Researcher: The site's only tryptophan sits on a helix, near greasy side chains and several lysines. The target is an archaeal protein containing an RNA polymerase RBP11-like dimerisation domain: MIKMEKVVFEKNKIKLMFKPFDQGMLNAINKKIWEDKSVKKSGFQVTHPEVGEAIFTLETEKTDAKKVWNNAVAELKKQFKEISN

The starting antibody Fv is: VH: EVQLVESGAEVKKPGASVKVSCKASGYSLTYSFIHWVRQAPGQRLEWMGWIVANDGDTKYSQKFQDRVTITRDTSASTAYMELSSLRSEDTAIYYCARLDLDIFDLLALDFSLKNIYWGQGTLVTVSS VL: QSALTQPASVSGSPGQSITISCTGTSSDVGYYDLVSWFQQHPGKAPKLMLYDDSKRASGVSSRFSGSKSGNTASLTISGLQAEDEADYYCSSGRGSGTIVFGGGTKLTVL

The two are predicted to dock like this:
């Protein structure tokens, strides 16, 4: 099961720890995030490869980082529904 | 049409253990969290813990972690909550509640309870 | 885990509107988490009334509405009816599916 921890959770900055992480999933989310023009920084870095830990960082200008993240997730869900139909 | 049926009422003596079952019906292609929540007479709802039906991962409230064990039997679509070293203050109705989440719900930064379903409750009475 | 703060009781007359508050912190009620509301009649399991701060569960009357401002969520019941007399609980999540309940509010319809 995906386990996600909120390491930093502020209005314009979030850091999420994934343990284990899924590189394809994080790459897909990141691609959707960069479609939002308010994004300053977005990406993930493997921090402890021996245990499969990665930290995803998202920083935004003005727009809430939570909203940008949740919108990216929602757009991916919509795409998966269209493919599976 | 998710339905949860809990096991029948139980009467226990102090120091004993009780194991309440929660059988799910209905088909799900999602991740299911089975929560256990109790309510003593005239008191508020109190979260005890959950188990993920799909993989057996558990989380317990700090208050109950030393006395509660939550398990499941995937072949029977049943979760169990066992509370040990019973005391009179453990007299309560014990509810199971099923929360269905998909992979995208798990990725969201806030959790929706939109798909929560409750069992009917199991009265456990602890008396000498 | 701290309970969310609700008034112990509220009352109103048929036809009136009432509001039940639910106060927590920014990490459980405020900006970063979603609030749900449950109705519980005596001897019955809780029933989901509102989720995601303000969305009504299936089959719930439009007389029930929800809002959130700062660290306080509110449940408003308009056109109060006798069957609305029940206990009402707010809840929020912390972490992976953890549920934190408020202390509950007994609504009396006079």
């Amino acid at each position: 099961m995906i386990k996600m921890e909120k390491v930093v959770f502020e209005k314009n900055k979030i850091k999420l720890m994934f343990k284990p992480f899924d590189q394809g999933m994080l790459n897909a989310i990141n691609k959707k995030i960069w479609e939002d023009k308010s994004v300053k920084k977005s990406g993930f870095q493997v921090t402890h490869p021996e245990v499969g830990e990665a930290i995803f960082t998202l920083e935004t200008e003005k727009t809430d980082a939570k909203k940008v993240w949740n919108n990216a997730v929602a757009e991916l869900k919509k795409q998966f529904k269209e493919i599976s139909n | 049409e998710v339905q949860l049926v809990e096991s029948g009422a139980e009467v226990k003596k102090p120091g004993a253990s009780v194991k309440v079952s929660c059988k799910a019906s209905g088909y799900s292609l999602t991740y299911s969290f089975i929560h256990w929540v109790r309510q003593a007479p005239g008191q508020r709802l109190e979260w005890m813990g959950w188990i993920v039906a799909n993989d057996g991962d558990t989380k317990y409230s700090q208050k109950f972690q030393d006395r509660v064990t939550i398990t499941r039997d995937t072949s029977a679509s049943t979760a169990y909550m066992e509370l040990s070293s019973l005391r009179s203050e453990d007299t309560a109705i014990y509810y199971c509640a099923r929360l269905d989440l998909d992979i995208f719900d798990l990725l969201a930064l806030d959790f929706s309870l939109k798909n929560i379903y409750w069992g009917q409750g199991t009265l456990v009475t602890v008396s000498s | 885990q701290s309970a969310l703060t609700q008034p112990a009781s509220v009352s109103g007359s048929p036809g009136q509107s009432i509001t039940i508050s639910c106060t927590g912190t920014s990490s459980d009620v405020g900006y970063y988490d979603l609030v749900s509301w449950f109705q519980q009649h005596p001897g019955k399991a809780p029933k989901l009334m509102l989720y995601d701060d303000s969305k009504r569960a299936s089959g719930v009357s439009s007389r029930f509405s929800g809002s959130k401002s700062g660290n306080t969520a509110s449940l408003t019941i308009s056109g109060l009816q006798a069957e609305d007399e029940a206990d009402y609980y707010c809840s929020s999540g912390r972490g992976s599916g953890t549920i934190v309940f408020g202390g509950g509010t007994k609504l009396t319809v006079l």

Modeller: That tryptophan is W69. Every structure and binding verdict here comes from computation, not experiment. Numbering runs sequentially along each chain, and residues without a heavy-chain or light-chain label are the target's.

Researcher: The first trial is heavy-chain A108L and D110L, in CDR-H3. The alanine grazes M4 and N70; the aspartate salt-bridges K66 and hydrogen-bonds to N70. Would they help or hurt?

Modeller: Hurt, by prediction. Heavy-chain L108 packs against N70 and V73, but heavy-chain L110 only brushes N70, and light-chain Y31 loses its backbone bond to K66. The added packing probably cannot repay the lost polar contacts.

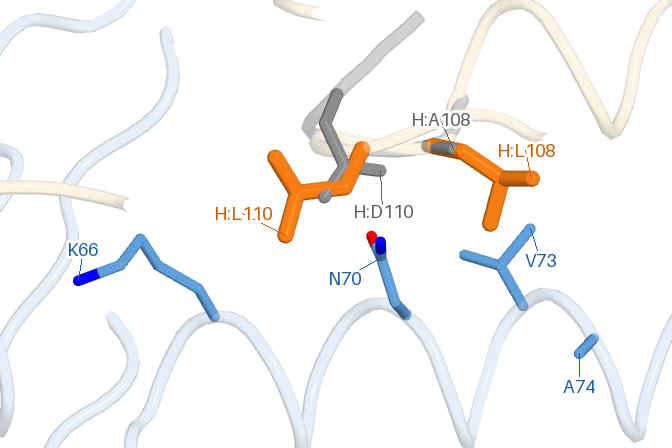
Heavy-chain A108L and D110L near K66, N70 and V73, with old side chains gray, new ones orange and target residues blue. Here and below, any dashes link polar atoms that lie close in one sampled model; the text goes by what most predictions agree on, which may be fewer bonds.

Researcher: Do heavy-chain L107Y and L109R improve affinity? The first CDR-H3 leucine touches I2, M25, I29 and V73, the second M4, F9, L16, K66 and W69.

Modeller: No, predicted affinity drops sharply. No reliable binding mode emerges. These largely hydrophobic surfaces may reject a bulky ring, a charge, or both.

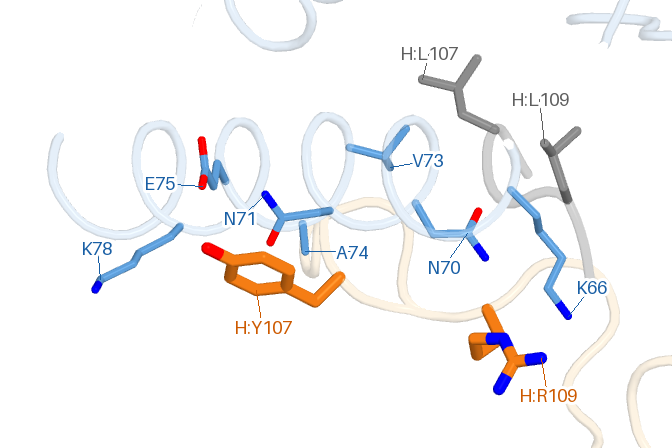
Heavy-chain L107Y and L109R laid onto the earlier pose, near K66, N70 and V73.

Researcher: Suppose heavy-chain S32Q and A108G are present. The CDR-H1 serine has no lasting contact, and the alanine grazes M4 and N70. Is this a poorer binder?

Modeller: No, a better one in the model, and both changes carry forward. Neither adds contacts itself, but heavy-chain L106 now packs on M1, while heavy-chain D105 loses its K77 salt bridge. Glycine may let the loop settle, though the glutamine could contribute.

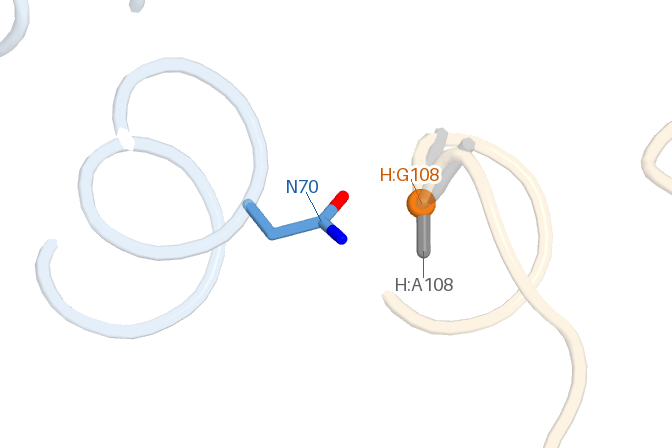
Heavy-chain A108G beside N70.

Researcher: Against that best design so far, would heavy-chain V52F and light-chain Y31K help or hurt? The CDR-H2 valine rests on M1, the CDR-L1 tyrosine on K66.

Modeller: Hurt badly, the prediction says. The phenylalanine still meets M1, but the lysine hardly reaches K66, and heavy-chain L107 loses I2. Facing K66 with another positive charge is a plausible cost.

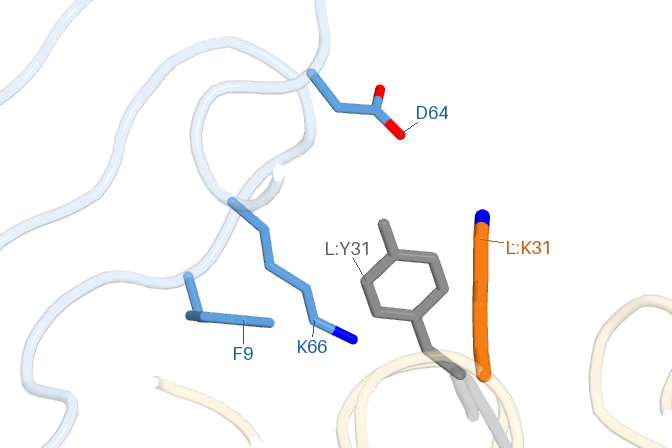
Light-chain Y31K near F9, D64 and K66.

Researcher: Do heavy-chain T30S and Y31N, in CDR-H1, raise affinity? Only the tyrosine touches the target, at M1.

Modeller: No, computed affinity falls. Neither new residue holds a contact; asparagine is probably too short and polar to cover the methionine.

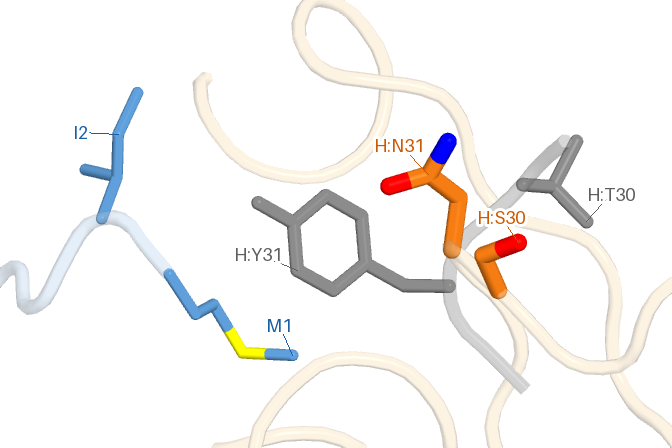
Heavy-chain T30S and Y31N near M1 and I2.

Researcher: Suppose we have heavy-chain F104M and L109Q. The CDR-H3 phenylalanine lies against V73, L76, K77 and F80, and the leucine against the F9, L16 and W69 patch. Is binding poorer?

Modeller: Yes, predicted to be much poorer, with no dependable pose. Losing a flat ring and putting an amide among greasy residues could each be responsible.

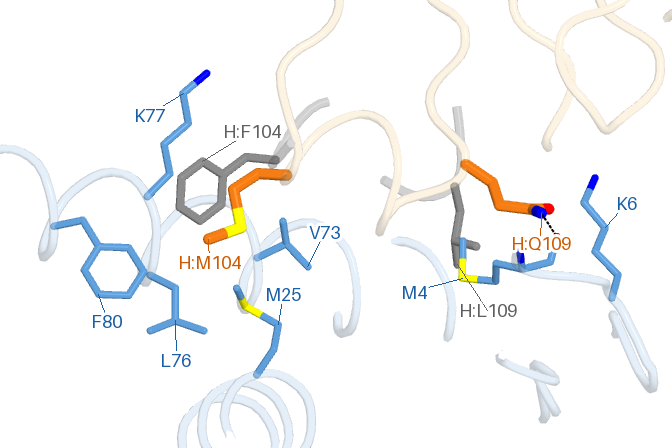
Heavy-chain F104M and L109Q with M4, V73, L76, K77 and F80.

Researcher: Would light-chain R94A and S96Y help or hurt? Neither CDR-L3 residue has a stable contact beforehand.

Modeller: Help, according to the model, and both are kept. The tyrosine hydrogen-bonds to the I2 backbone and packs on K3, and the alanine makes a backbone bond to K6. Heavy-chain L107 and L109 give up I29 and L16, though the latter gains K6. Extra reach and removing a positive charge near lysines may both matter.

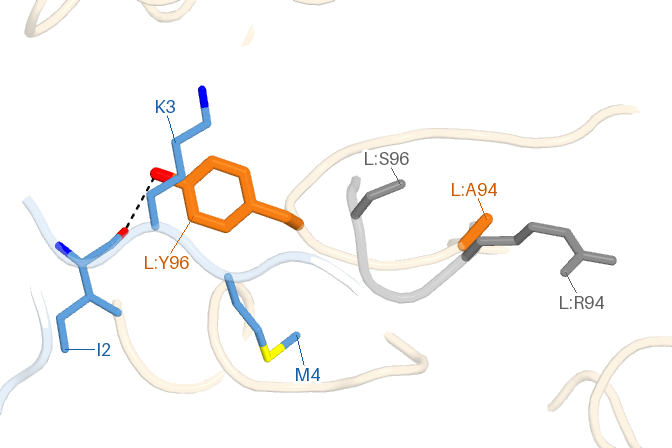
Light-chain R94A and S96Y near I2, K3 and M4, with the old binder laid onto the new pose.

Researcher: Does the best design so far gain affinity from heavy-chain D57H, D102Q and F104Y with light-chain D28Y? The heavy-chain aspartates, in CDR-H2 and CDR-H3, pair with K3 and K77. The phenylalanine covers the F80 patch, and the CDR-L1 aspartate touches F9.

Modeller: No, predicted affinity falls steeply, and the pose is uncertain. Three negative charges vanish at a lysine-rich site and a hydroxyl joins a hydrophobic contact, so blame cannot be assigned.

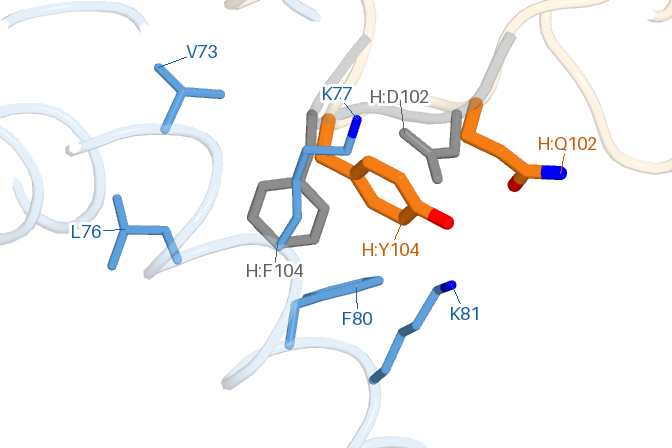
Heavy-chain D102Q and F104Y near V73, L76, K77 and F80.

Researcher: Suppose heavy-chain Y31K, I103V and F104I join light-chain D28S. The originals respectively graze M1, touch I2, cover the F80 patch and touch F9. Is binding poorer?

Modeller: Yes, far poorer by computation. The lysine still grazes M1, the valine and serine lose contact, and the new isoleucine keeps K77 and F80 but misses V73 and L76. Smaller side chains seem to leave these surfaces underfilled.

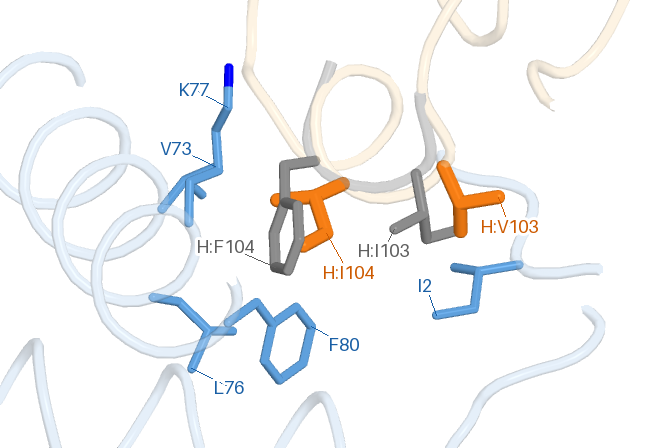
Heavy-chain I103V and F104I near I2, V73, L76, K77 and F80.

Researcher: Would light-chain D33P and A94D help or hurt? The CDR-L1 aspartate skims K66; the alanine has that backbone bond to K6.

Modeller: They are predicted to hurt greatly. Both contacts disappear. Proline may distort its loop, and the new aspartate finds no lysine partner, so acidity alone seems insufficient.

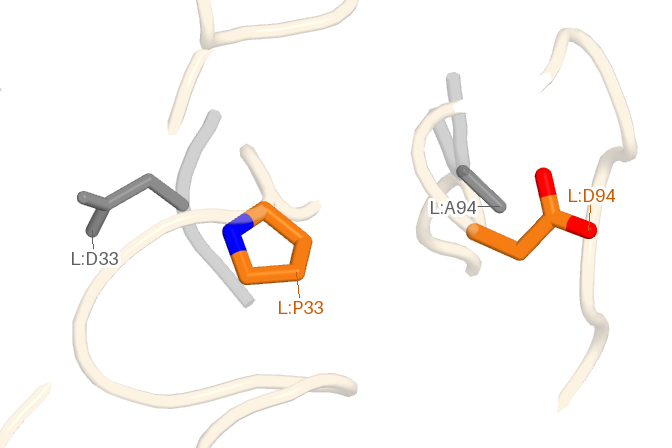
Light-chain D33P and A94D, old binder laid onto the new pose, with no target residue close enough to draw.

Researcher: Do heavy-chain Y31M and light-chain G30Y improve affinity? The tyrosine now only brushes M1, and the CDR-L1 glycine holds no contact.

Modeller: No, modelled affinity drops. Yet the methionine packs on M1 and the new tyrosine on K11, so the contacts do not explain it.

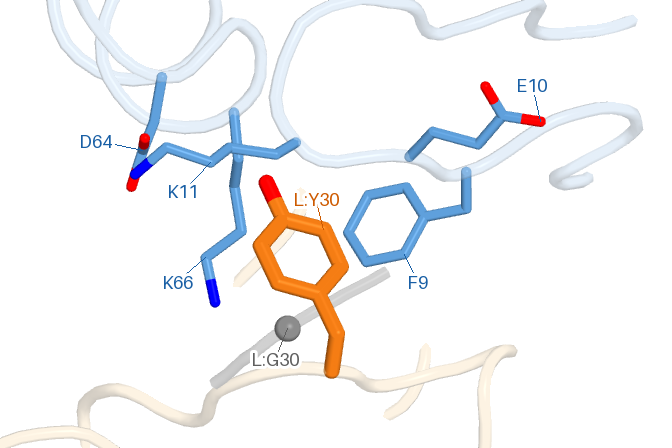
Light-chain G30Y near F9, K11 and K66, with the old binder laid onto the new pose.

Researcher: Suppose heavy-chain D57K and light-chain V29Q are present. The aspartate salt-bridges K3, and the CDR-L1 valine leans on F9. Is binding poorer?

Modeller: No, predicted to be about as good, and the best design so far stays. The replacements merely graze M1 and K6, and heavy-chain D110 loses its K66 bridge. Regained packing on I29 and L16, plus a bond from light-chain S26 to D64, may compensate.

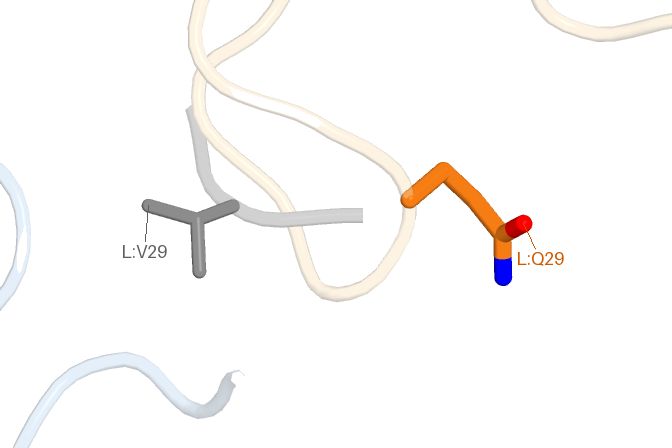
Light-chain V29Q, old binder laid onto the new pose, with no target residue near enough to draw.

Researcher: Would heavy-chain Y31I and L109R help or hurt? The tyrosine brushes M1; the leucine sits against K6, F9, K66 and W69.

Modeller: Hurt severely in the prediction, leaving no trustworthy pose. Arginine among aromatics and lysines is the likelier culprit, since every polar replacement of this leucine accompanies the same collapse, though never alone.

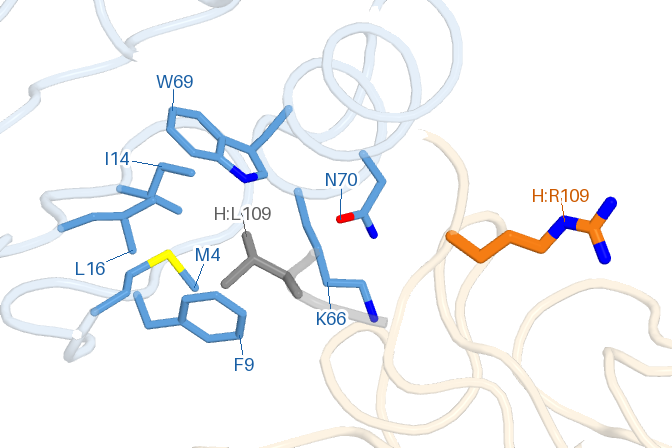
Heavy-chain L109R laid onto the earlier pose, among F9, L16, K66 and W69.

Researcher: Do heavy-chain Y31L and D102A improve affinity? The tyrosine skims M1, and the aspartate pairs with K77.

Modeller: No, computed affinity drops a long way. Both lose contact. Heavy-chain D105 takes over K77, but heavy-chain I103 and F104 lose I2 and V73, suggesting the original bridge helps position the loop.

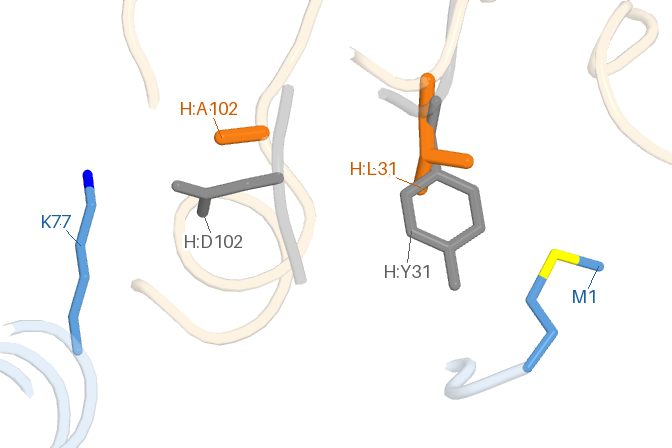
Heavy-chain Y31L and D102A with M1 and K77.

Researcher: Suppose heavy-chain Y31W and L107I accompany light-chain V29E and G30S. The tyrosine brushes M1, the leucine touches I2, M25 and V73, the valine meets F9, and the glycine is free. Is binding poorer?

Modeller: No, about equal in the model, so nothing is adopted. The tryptophan packs on M1 and the isoleucine adds F18 and I29. Both light-chain replacements only graze F9, and the K66 salt bridge goes. Gains and losses may cancel.

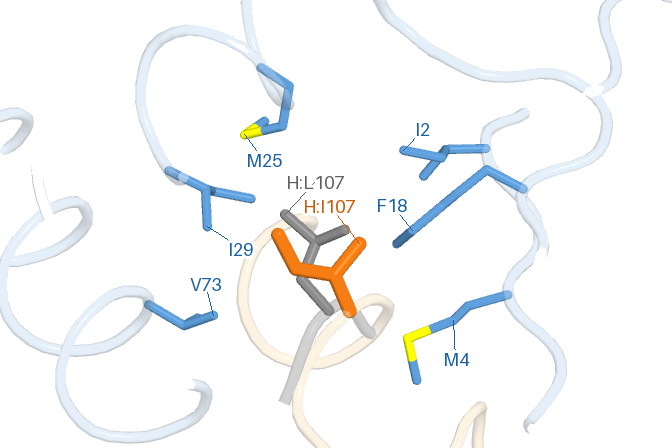
Heavy-chain L107I among I2, F18, M25, I29 and V73.

Researcher: Would heavy-chain D57L and G108P help or hurt? The aspartate pairs with K3; the glycine skims M4, N70 and V73.

Modeller: Hurt heavily, by prediction, with no convincing pose. Losing the K3 bridge is tolerated in another trial, so I suspect proline, which restricts the backbone between two anchoring leucines.

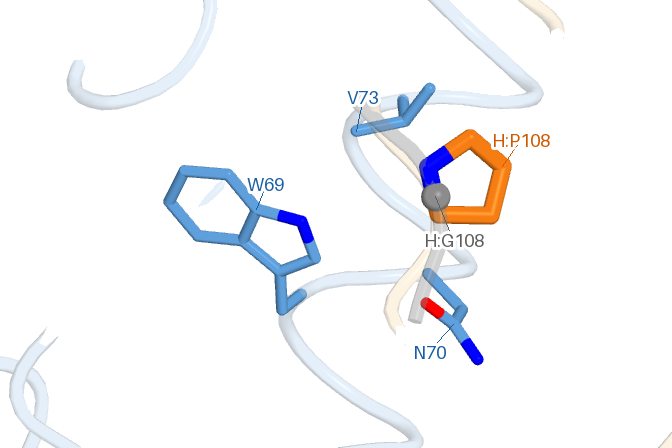
Heavy-chain G108P beside W69, N70 and V73.

Researcher: Do heavy-chain L29S, A53P, D55N and D105E improve affinity? The CDR-H1 leucine and CDR-H2 alanine hold no contact; the aspartates, in CDR-H2 and CDR-H3, graze M1 and K77.

Modeller: Yes, predicted affinity improves, and all four carry forward. Only the asparagine touches the target, faintly at M1. Heavy-chain L109 trades K6 for L16, light-chain Y96 gains M4, and heavy-chain I103 loses I2. The effect may come through loop shape, but the contacts leave it unexplained.

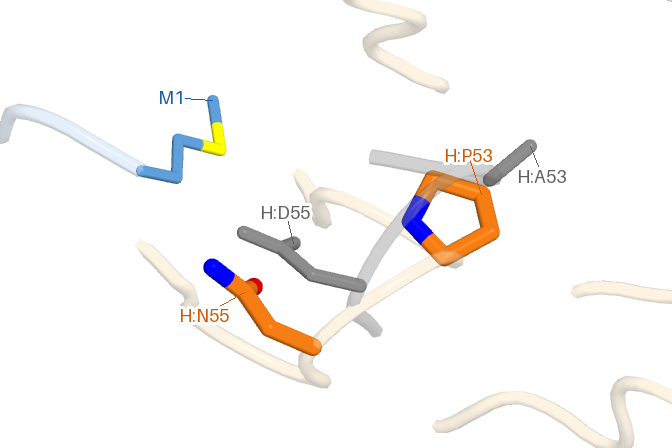
Heavy-chain A53P and D55N near M1.

Researcher: Suppose that design takes heavy-chain Y31F and G108P. The tyrosine packs on M1, and the glycine grazes M4 and N70. Is binding poorer?

Modeller: Yes, predicted to be far poorer, again without a reliable pose. Phenylalanine only removes a hydroxyl, so the proline is again the stronger suspect.

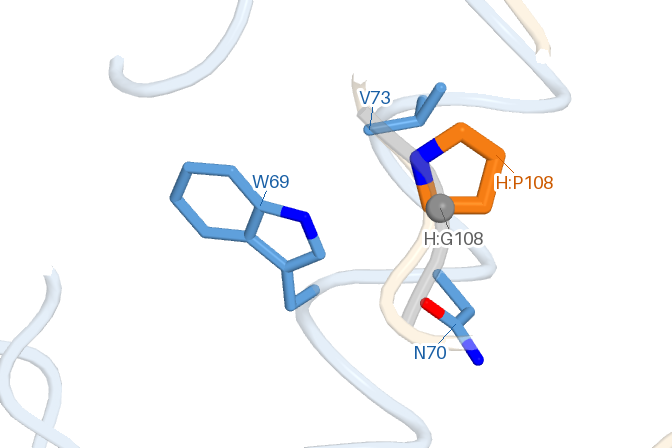
Heavy-chain G108P near W69, N70 and V73.

Researcher: Which design is best overall?

Modeller: The one with heavy-chain L29S, S32Q, A53P, D55N, D105E and A108G plus light-chain R94A and S96Y. Its interface is confidently modelled, and it is predicted to bind far better than the start: VH: EVQLVESGAEVKKPGASVKVSCKASGYSSTYQFIHWVRQAPGQRLEWMGWIVPNNGDTKYSQKFQDRVTITRDTSASTAYMELSSLRSEDTAIYYCARLDLDIFELLGLDFSLKNIYWGQGTLVTVSS VL: QSALTQPASVSGSPGQSITISCTGTSSDVGYYDLVSWFQQHPGKAPKLMLYDDSKRASGVSSRFSGSKSGNTASLTISGLQAEDEADYYCSSGAGYGTIVFGGGTKLTVL

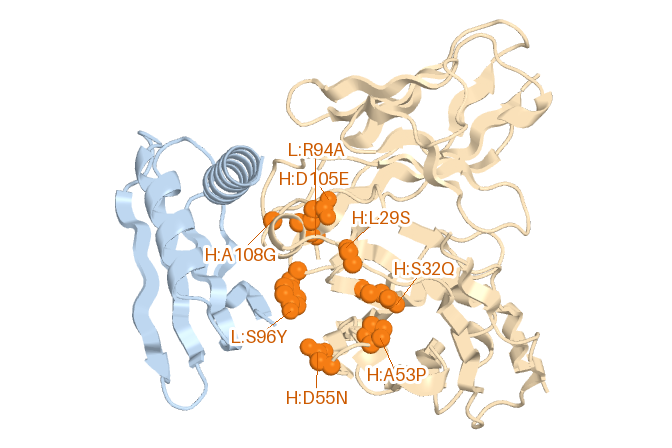
The final complex, target pale blue and binder pale orange, with side chains differing from the start as orange spheres.

Researcher: What does this target want from a binder?

Modeller: The predictions favor a hydrophobic CDR-H3 flanked by acids. Heavy-chain F104 covers V73, L76, K77 and F80; heavy-chain L107, or perhaps isoleucine, meets I2 and M25; and heavy-chain L109 lies against F9, L16 and W69. Between those leucines, glycine fares best. Heavy-chain D102 pairs with K77, and heavy-chain D110 with K66 and N70, while the K3 bridge looks more dispensable.

At the rim, they favor an aromatic at heavy-chain 31 for M1, light-chain Y31 by K66, small light-chain A94 by K6, and light-chain Y96 against I2, K3 and M4. They argue against polar residues at heavy-chain 109, proline at heavy-chain 108, replacing heavy-chain F104, and positive charge facing K66. Since changes always come in groups, each single-position preference remains an inference.